# Fitting a Minibinder to a Brix Domain

The surface this binder covers combines charged helices, an exposed strand backbone and loops bearing proline, valine and tyrosine. It belongs to a probable Brix domain-containing ribosomal biogenesis protein from the TACK group of archaea.

Target sequence: MPLFITTSRRPTRRVRSFCKELSKVFPRAAYVNRGKMNLEEVLLEASARKAGYALIVNVRKGNPGRIDLYDVSLKKLKTSFVCLGVKLAREMGVTPSPLRNAAVMVEGEGKLEVLGRVLAEALDLPILKLEEQSYPNVYHSAVLLSPRRGYLGALNFLDLVSRKPVGPLIRVKCLLPVEDLDA

Starting sequence of the 69-residue minibinder: SLYEALKKGHLAYNENFKRFISKLREEKGELPEEEKEIASKFISGLYDVNYKIANAQPKLIEEARKAEQ

Backbone model:
């Protein structure tokens, strides 16, 4: 599988629910309870499951906060970003559904595109740049990154056939410097 | 139709790319530690090339669809 998903230690129910929703949206991902594992043990568990990447959701004031993405075999932080205003799929009246024939689709350039490329690699998905919305009917699902005023952007999970969301809404405030972070 | 053939080919290309990358990641995991960083850069470079393909091929497939209408 490409992606291992877990939390920081002592997660809230809301953070666990967020990770479980992500694992339902990403059919090639697995959510694993953090338990007592330190970071090294998390990376060993991810390696044992043959994951290329580990995604760790930290808690901020009871909510999903900083998300850290590690390259498992290198044991190195690949990217880190701050979430503000995560909305669970269930809070939008949406049942999380698996992506199928999916691509990461990025509106805009700069750091949002950088984040999109790293996510596409971690999810093992193709990545497209959105121009004028004239995309062909090749893909059935999208991981959409779009700019938002006051934020770096938003991450949406969409079924392009039904035109409905299929996962949580993630508002990304900013990317963090990689060398400054420990899980 | 041409459209359907190209669409099928692109999706097959995506699946083959995933299989290829999966094998490279397994081989990377078996390398000595000092060699893993170079292997990671090689894999990331393949994703950079694949980004250009993923942007170009869907546009050509759409052109085929419009030409058939």
């Amino acid at each position: 599988m490409p992606l291992f998903i877990t939390t920081s230690r002592r997660p809230t129910r809301r953070v666990r629910s967020f990770c479980k929703e992500l694992s339902k949206v990403f059919p090639r991902a697995a959510y694993v309870n953090r338990g007592k594992m330190n970071l090294e043990e998390v990376l060993l568990e991810a390696s044992a499951r043959k994951a290329g990447y580990a995604l760790i959701v930290n808690v901020r004031k009871g909510n999903p906060g900083r998300i850290d993405l590690y390259d498992v075999s290198l044991k190195k932080l690949k990217t880190s970003f701050v979430c503000l205003g995560v909305k669970l799929a269930r809070e939008m009246g949406v049942t999380p559904s698996p992506l199928r024939n999916a691509a990461v689709m990025v509106e805009g350039e700069g750091k949002l595109e950088v984040l999109g490329r790293v996510l596409a690699e971690a999810l093992d998905l193709p990545i497209l740049k959105l121009e004028e919305q004239s995309y062909p009917n090749v893909y059935h699902s999208a991981v959409l990154l779009s700019p938002r005023r006051g934020y770096l952007g938003a991450l949406n999970f969409l079924d392009l056939v039904s035109r409905k969301p299929v996962g949580p809404l993630i508002r990304v405030k900013c990317l963090l410097p990689v060398e400054d972070l420990d899980a | 139709s041409l459209y359907e053939a190209l669409k099928k080919g692109h999706l097959a290309y995506n699946e083959n790319f995933k299989r290829f990358i999966s094998k490279l990641r397994e081989e990377k995991g078996e390398l000595p530690e000092e060699e893993k960083e170079i292997a990671s850069k090689f894999i990331s470079g393949l994703y950079d090339v694949n980004y250009k393909i993923a942007n170009a091929q869907p546009k050509l497939i759409e052109e085929a669809r419009k030409a058939e209408q």

All structures and outcomes here are computed predictions, untested by experiment. Each variant makes replacements in the template, the best design so far. Target residues are always labelled as such; all others belong to the binder, which meets the target with two helices.

## The target's strand and its neighboring helices

Problem: In the starting design, F20 has no lasting target contact, G29 grazes target S73, and A54 brushes target P126, I127 and L128. How does F20->L + G29->V + A54->N alter the interaction?

Solution: The predicted interaction is diminished. N54 hydrogen-bonds to the backbone of target I127 and rests against target L128, while L20 and V29 stay off the target. The contacts do not explain the decline.

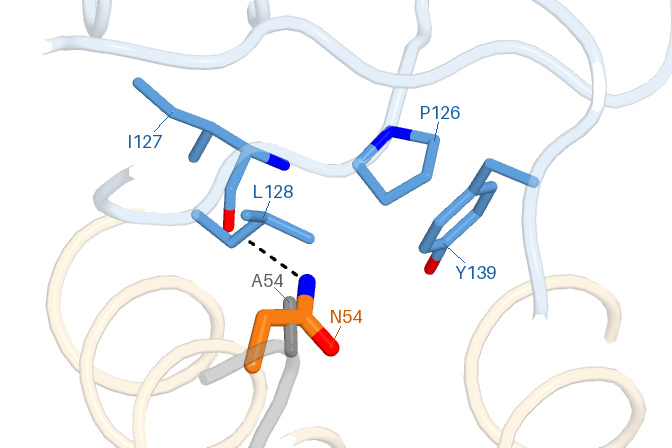
A54->N, with the old side chain gray, the new one orange, and target P126, I127, L128 and Y139 blue. In every panel, a dashed line is a polar contact in that particular model; the description keeps to bonds found in a majority of the models.

Problem: Y51, on helix 2, hydrogen-bonds to target E113 and nestles among target E113, R117, I127 and L128. Does Y51->F help or harm?

Solution: It harms predicted binding. F51 lies against target R117, I127 and K129 but leaves target E113, and S44 loses its hydrogen bond to target E121. Only a hydroxyl is removed, so that group probably helps seat the ring in this partly polar site.

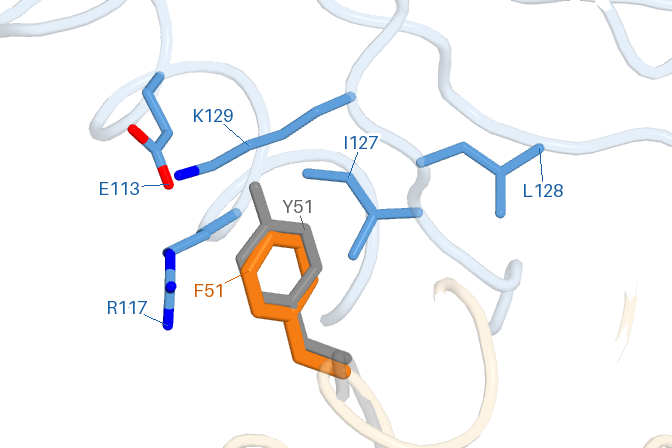
Y51->F among target E113, R117, I127, L128 and K129.

Problem: E33 and K36 skim target S73 and L74, E37 forms a salt bridge with target K76, and Y51 bonds to target E113. Should E33->H + K36->I + E37->K + Y51->L be prioritized?

Solution: No; predicted binding falls sharply, and the binder cannot be placed reliably. K37 may repel target K76, and leucine may fill the tyrosine's site poorly, but neither effect is isolated.

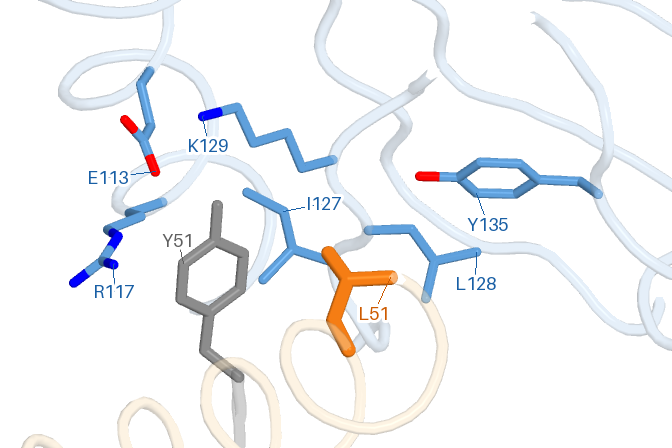
Y51->L, overlaid on the template's pose, near target E113, R117 and L128.

## Helix 1 and the length of helix 2

Problem: E27, on helix 1, makes no persistent contact with the target. State how E27->I changes the interaction.

Solution: The modelled interaction weakens. I27 also stays clear of the target, and N14 and N55 actually gain contacts, so the interface offers no explanation. Glutamate may simply suit the binder's own helix better than branched, hydrophobic isoleucine.

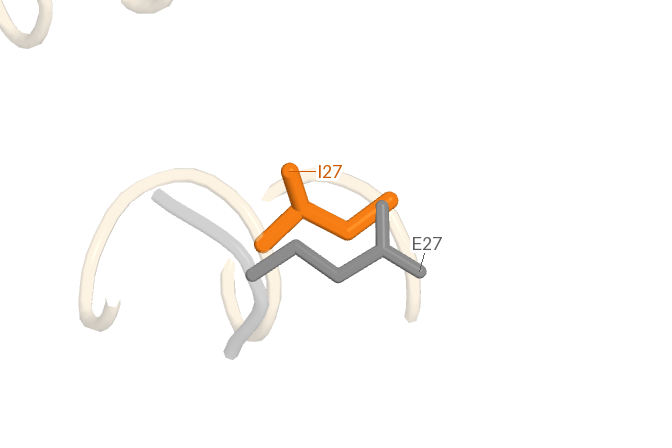
E27->I, with no target residue near enough to draw.

Problem: Y3 grazes target N137, E33 skims target S73 and L74, Y47 rests on target E121 and hydrogen-bonds to target D124, and K59 pairs with target E131. Is Y3->F + E33->L + Y47->H + K59->P helpful or harmful?

Solution: Very harmful, by prediction, with no dependable binding arrangement. Proline removes a charge and may kink helix 2, while histidine may lack the reach of Y47. The blame cannot be apportioned.

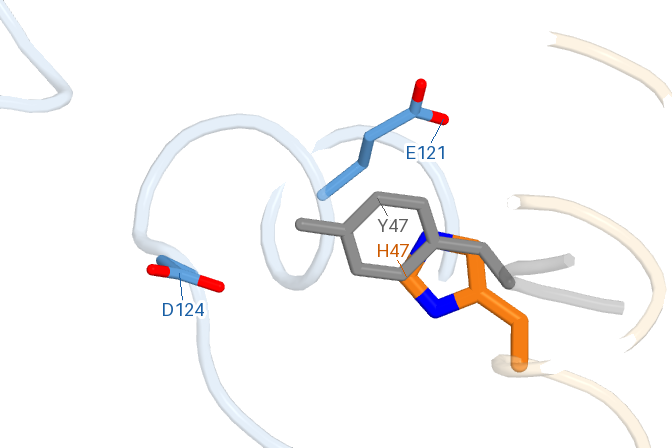
Y47->H, overlaid on the template's pose, beside target E121 and D124.

Problem: A54 lies lightly along target P126 to L128, I61 leans on target V138, and E62 on target P136. Does A54->E + I61->T + E62->H deserve priority?

Solution: No; expected binding drops steeply, and the binder's position becomes uncertain. Possibly glutamate brings an unpartnered charge against the strand while threonine offers the loop less hydrophobic surface.

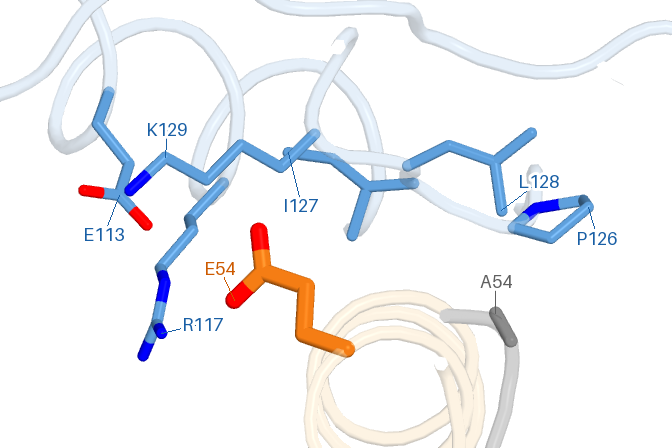
A54->E, overlaid on the template's pose, near target P126, I127 and L128.

## The aromatic center and its flanking charges

Problem: E37 pairs with target K76, Y51 bonds to target E113, and E62 touches target P136. What does E37->D + Y51->F + E62->S do to the interaction?

Solution: The computed interaction is greatly diminished, and no trustworthy complex emerges. The fall exceeds that of Y51->F alone, suggesting that shortening E37, E62 or both adds a cost.

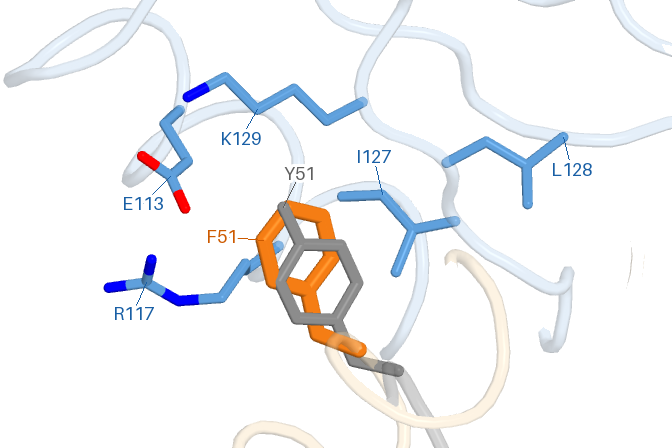
Y51->F beside target E113, R117, I127, L128 and K129.

Problem: N14 brushes target P126 and Y139, K28 bonds to target D71 and S73, Y47 to target D124, and Y51 to target E113. Does N14->F + K28->M + Y47->W + Y51->F help or harm?

Solution: It harms modelled binding. F14 meets target P126, W47 spreads over target A120, E121, D124 and L125, and F51 stays in its site. However, M28 keeps neither of the lysine's bonds, R25 releases target E121, and K59 releases target E131. The added packing apparently fails to repay the lost polar contacts.

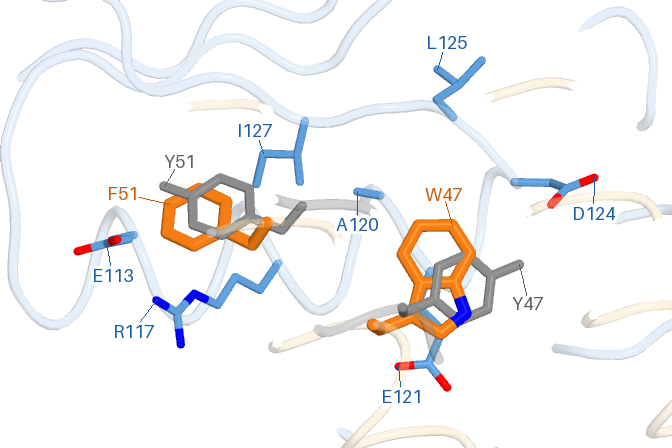
Y51->F and Y47->W against target E113, R117, A120, E121 and D124.

Problem: R25 hydrogen-bonds to the backbone of target E121, K28 and K59 pair with target D71 and E131, and Y51 bonds to target E113. Should R25->N + K28->R + Y51->Q + K59->L be prioritized?

Solution: No; predicted binding is far weaker, with no reliable placement. Losing the central ring along with charges on either side plausibly removes too many anchors.

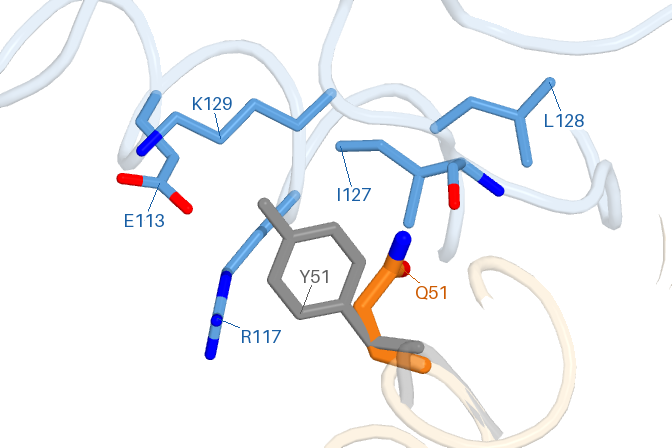
Y51->Q, overlaid on the template's pose, near target E113, R117 and I127.

## The strand backbone and nearby charges

Problem: Y13 has no lasting target contact, A54 brushes the strand, N55 touches target L128 and bonds to the backbone of target K129, and E62 rests on target P136. How does Y13->F + A54->N + N55->T + E62->T alter the interaction?

Solution: The predicted interaction is greatly enhanced, and this variant becomes the template. N54 and T55 hydrogen-bond to the backbones of target I127 and K129, and lie against target L128 and K129, respectively. F13 and T62 do not engage the target. Elsewhere, N14 gains target P126 and Y139, R25 takes over from Y47 in bonding to target D124, and Y51 and I61 lose some packing.

Neighboring short polar side chains probably suit the exposed backbone. Still, N54 makes the same contacts in the first variant, which fares worse, so it cannot take sole credit.

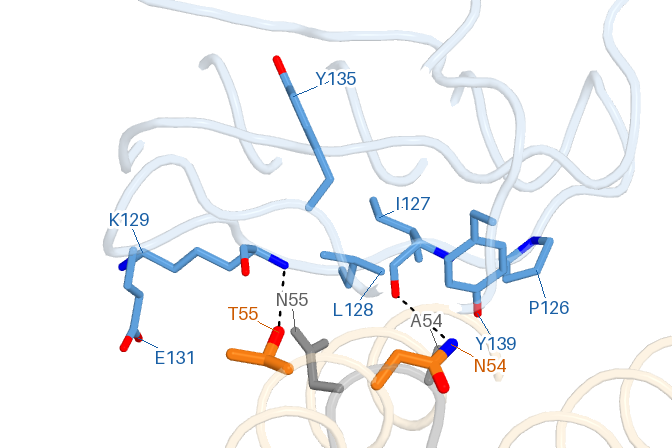
N55->T and A54->N along target I127, L128 and K129.

Problem: L11 grazes target V138, K18 rests on target D124 near the like-charged target R28, and E33 skims target S73. Does L11->M + K18->L + E33->R help or harm?

Solution: It severely harms computed binding, leaving the binder's position unresolved. Lysine's attraction to target D124 may outweigh its repulsion from target R28, although the other replacements could be responsible.

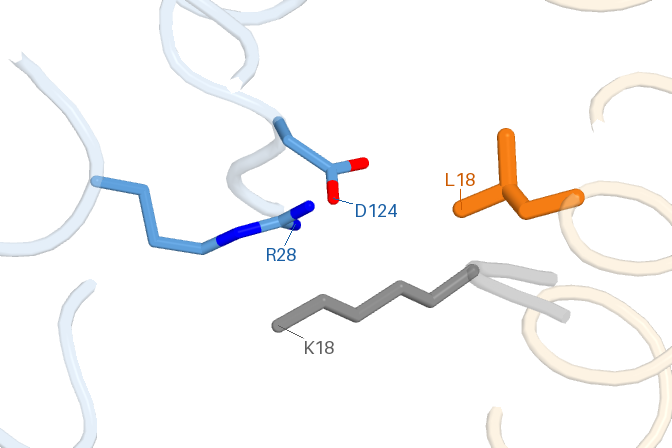
K18->L, overlaid on the template's pose, near target R28 and D124.

Problem: K7 now lies against target V138, G29 is off the target, and D48 forms a salt bridge with target R117. Does K7->V + G29->V + D48->S merit priority?

Solution: Yes; predicted binding rises, making this the template. V7 only brushes target V138, V29 has no regular partner, and S48 hydrogen-bonds to target R117. Y51 loses its hydrogen bond to target E113, so that particular bond appears dispensable here. These contacts do not account for the gain.

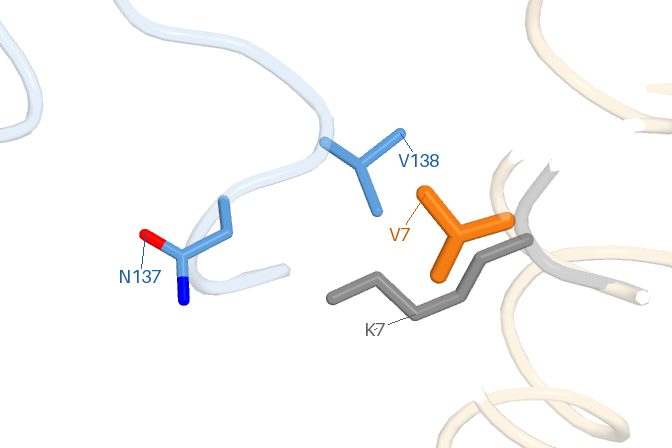
K7->V beside target N137 and V138.

## Toward the ends of the interface

Problem: S40 hydrogen-bonds to target D71, I43 leans on target E121, and K59 pairs with target E131. State the effect of S40->I + I43->H + K59->R on the interaction.

Solution: The modelled interaction is much diminished, without a credible binding geometry. Isoleucine's side chain cannot replace serine's hydrogen bond and may crowd this polar patch, though its effect is not isolated.

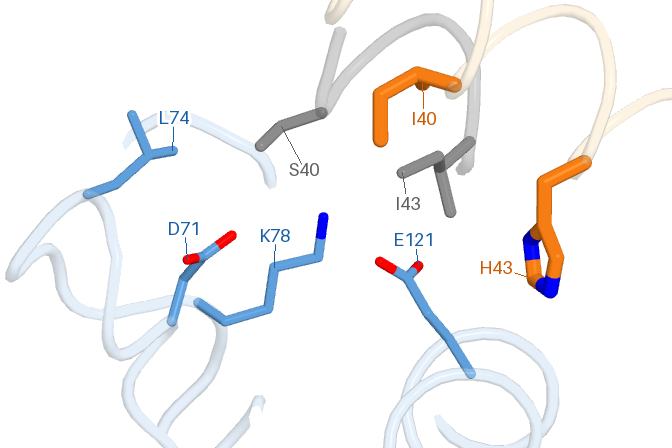
S40->I and I43->H, overlaid on the template's pose, near target D71, L74, K78 and E121.

Problem: P58, within helix 2, rests against target Y135. Does P58->M help or harm?

Solution: It helps predicted binding, and the variant becomes the template. M58 reaches both target Y135 and V138. K18 and K66 gain salt bridges with target D124 and E132, and Y51 meets target V106, although N14 loses its bond to target Y139. Flexible methionine probably covers the hydrophobic loop better, and removing proline may also steady the helix.

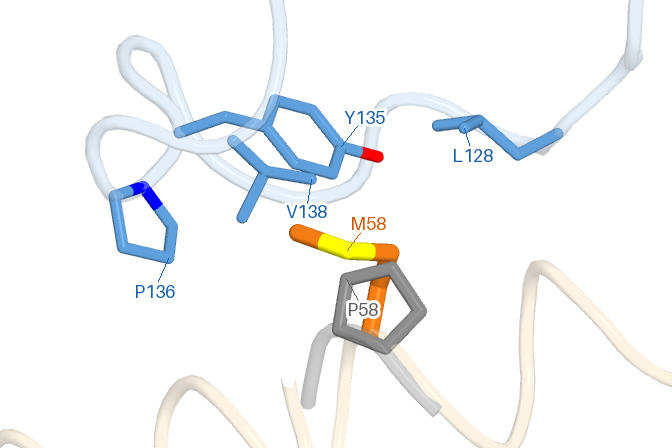
P58->M among target L128, Y135, P136 and V138.

Problem: S22 and V29 lack regular target partners, while R25 bonds to the backbone of target E121 and pairs with target D124. Should S22->K + R25->K + V29->A be prioritized?

Solution: There is no particular reason; expected binding is about the same, and the template stays. K25 keeps both of arginine's interactions and touches target Y53, A29 grazes target S73, and K22 remains free. Lysine seems an adequate substitute at position 25, while gains and losses elsewhere may cancel.

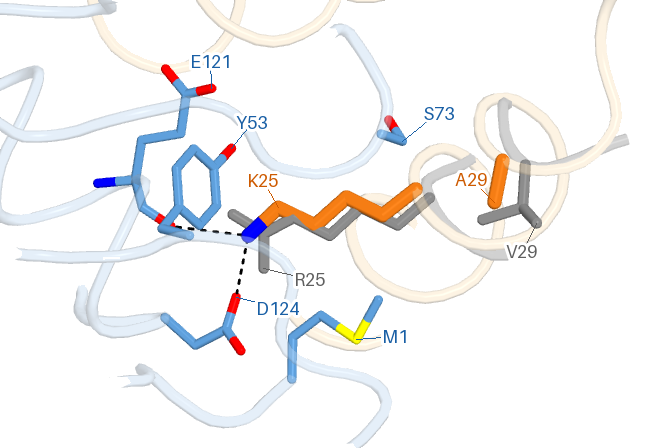
R25->K and V29->A near target Y53, S73, E121 and D124.

Problem: R65, near the end of helix 2, lies against target P136. How does R65->N alter the interaction?

Solution: The predicted interaction is essentially unaltered, and the template is kept. N65 gives up the contact, suggesting that it contributes little.

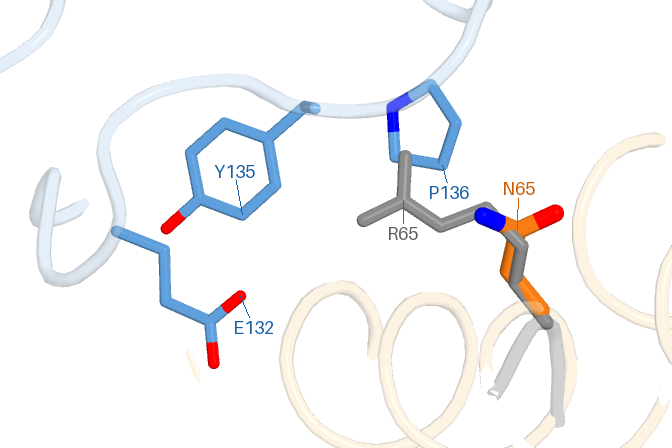
R65->N near target E132, Y135 and P136.

## The whole interface

The best design carries K7->V + Y13->F + G29->V + D48->S + A54->N + N55->T + P58->M + E62->T. Its interface is confidently modelled, and it is predicted to bind far better than the starting design.

Final sequence: SLYEALVKGHLAFNENFKRFISKLREEKVELPEEEKEIASKFISGLYSVNYKINTAQMKLITEARKAEQ

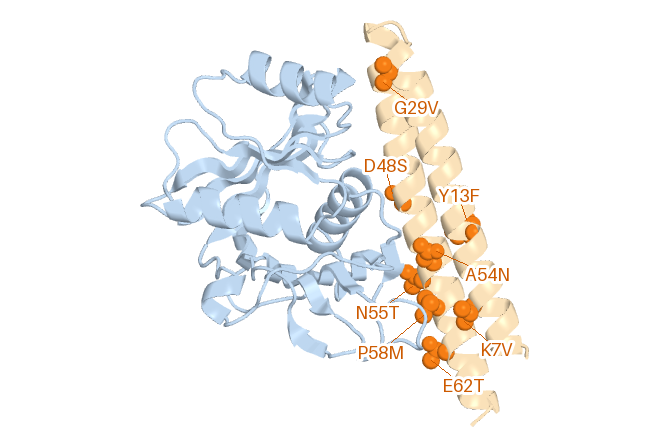
The final complex, with the target pale blue, the binder pale orange, and side chains differing from the start as orange spheres.

The predictions favor an aromatic center on helix 2, with Y47 over target A120 and E121, and Y51 among target V106, E113 and I127 to K129. Beside it, they favor short polar side chains, N54 and T55, that bond to the strand backbone, and a flexible hydrophobic M58 against target Y135 and V138. Of these, only positions 51 and 58 are tested singly.

Around that center, the favored design matches charges: K18 and R25 with target D124, K28 with target D71, and E37 with target K76. Serines at 40, 44 and 48 supply hydrogen bonds to charged target side chains.

The predictions disfavor replacing Y51, even with phenylalanine, and placing isoleucine at position 27. Less certainly, since the evidence comes from combined replacements, they also argue against proline within helix 2, a negative charge at position 54, and trading the flanking polar anchors for hydrophobic bulk.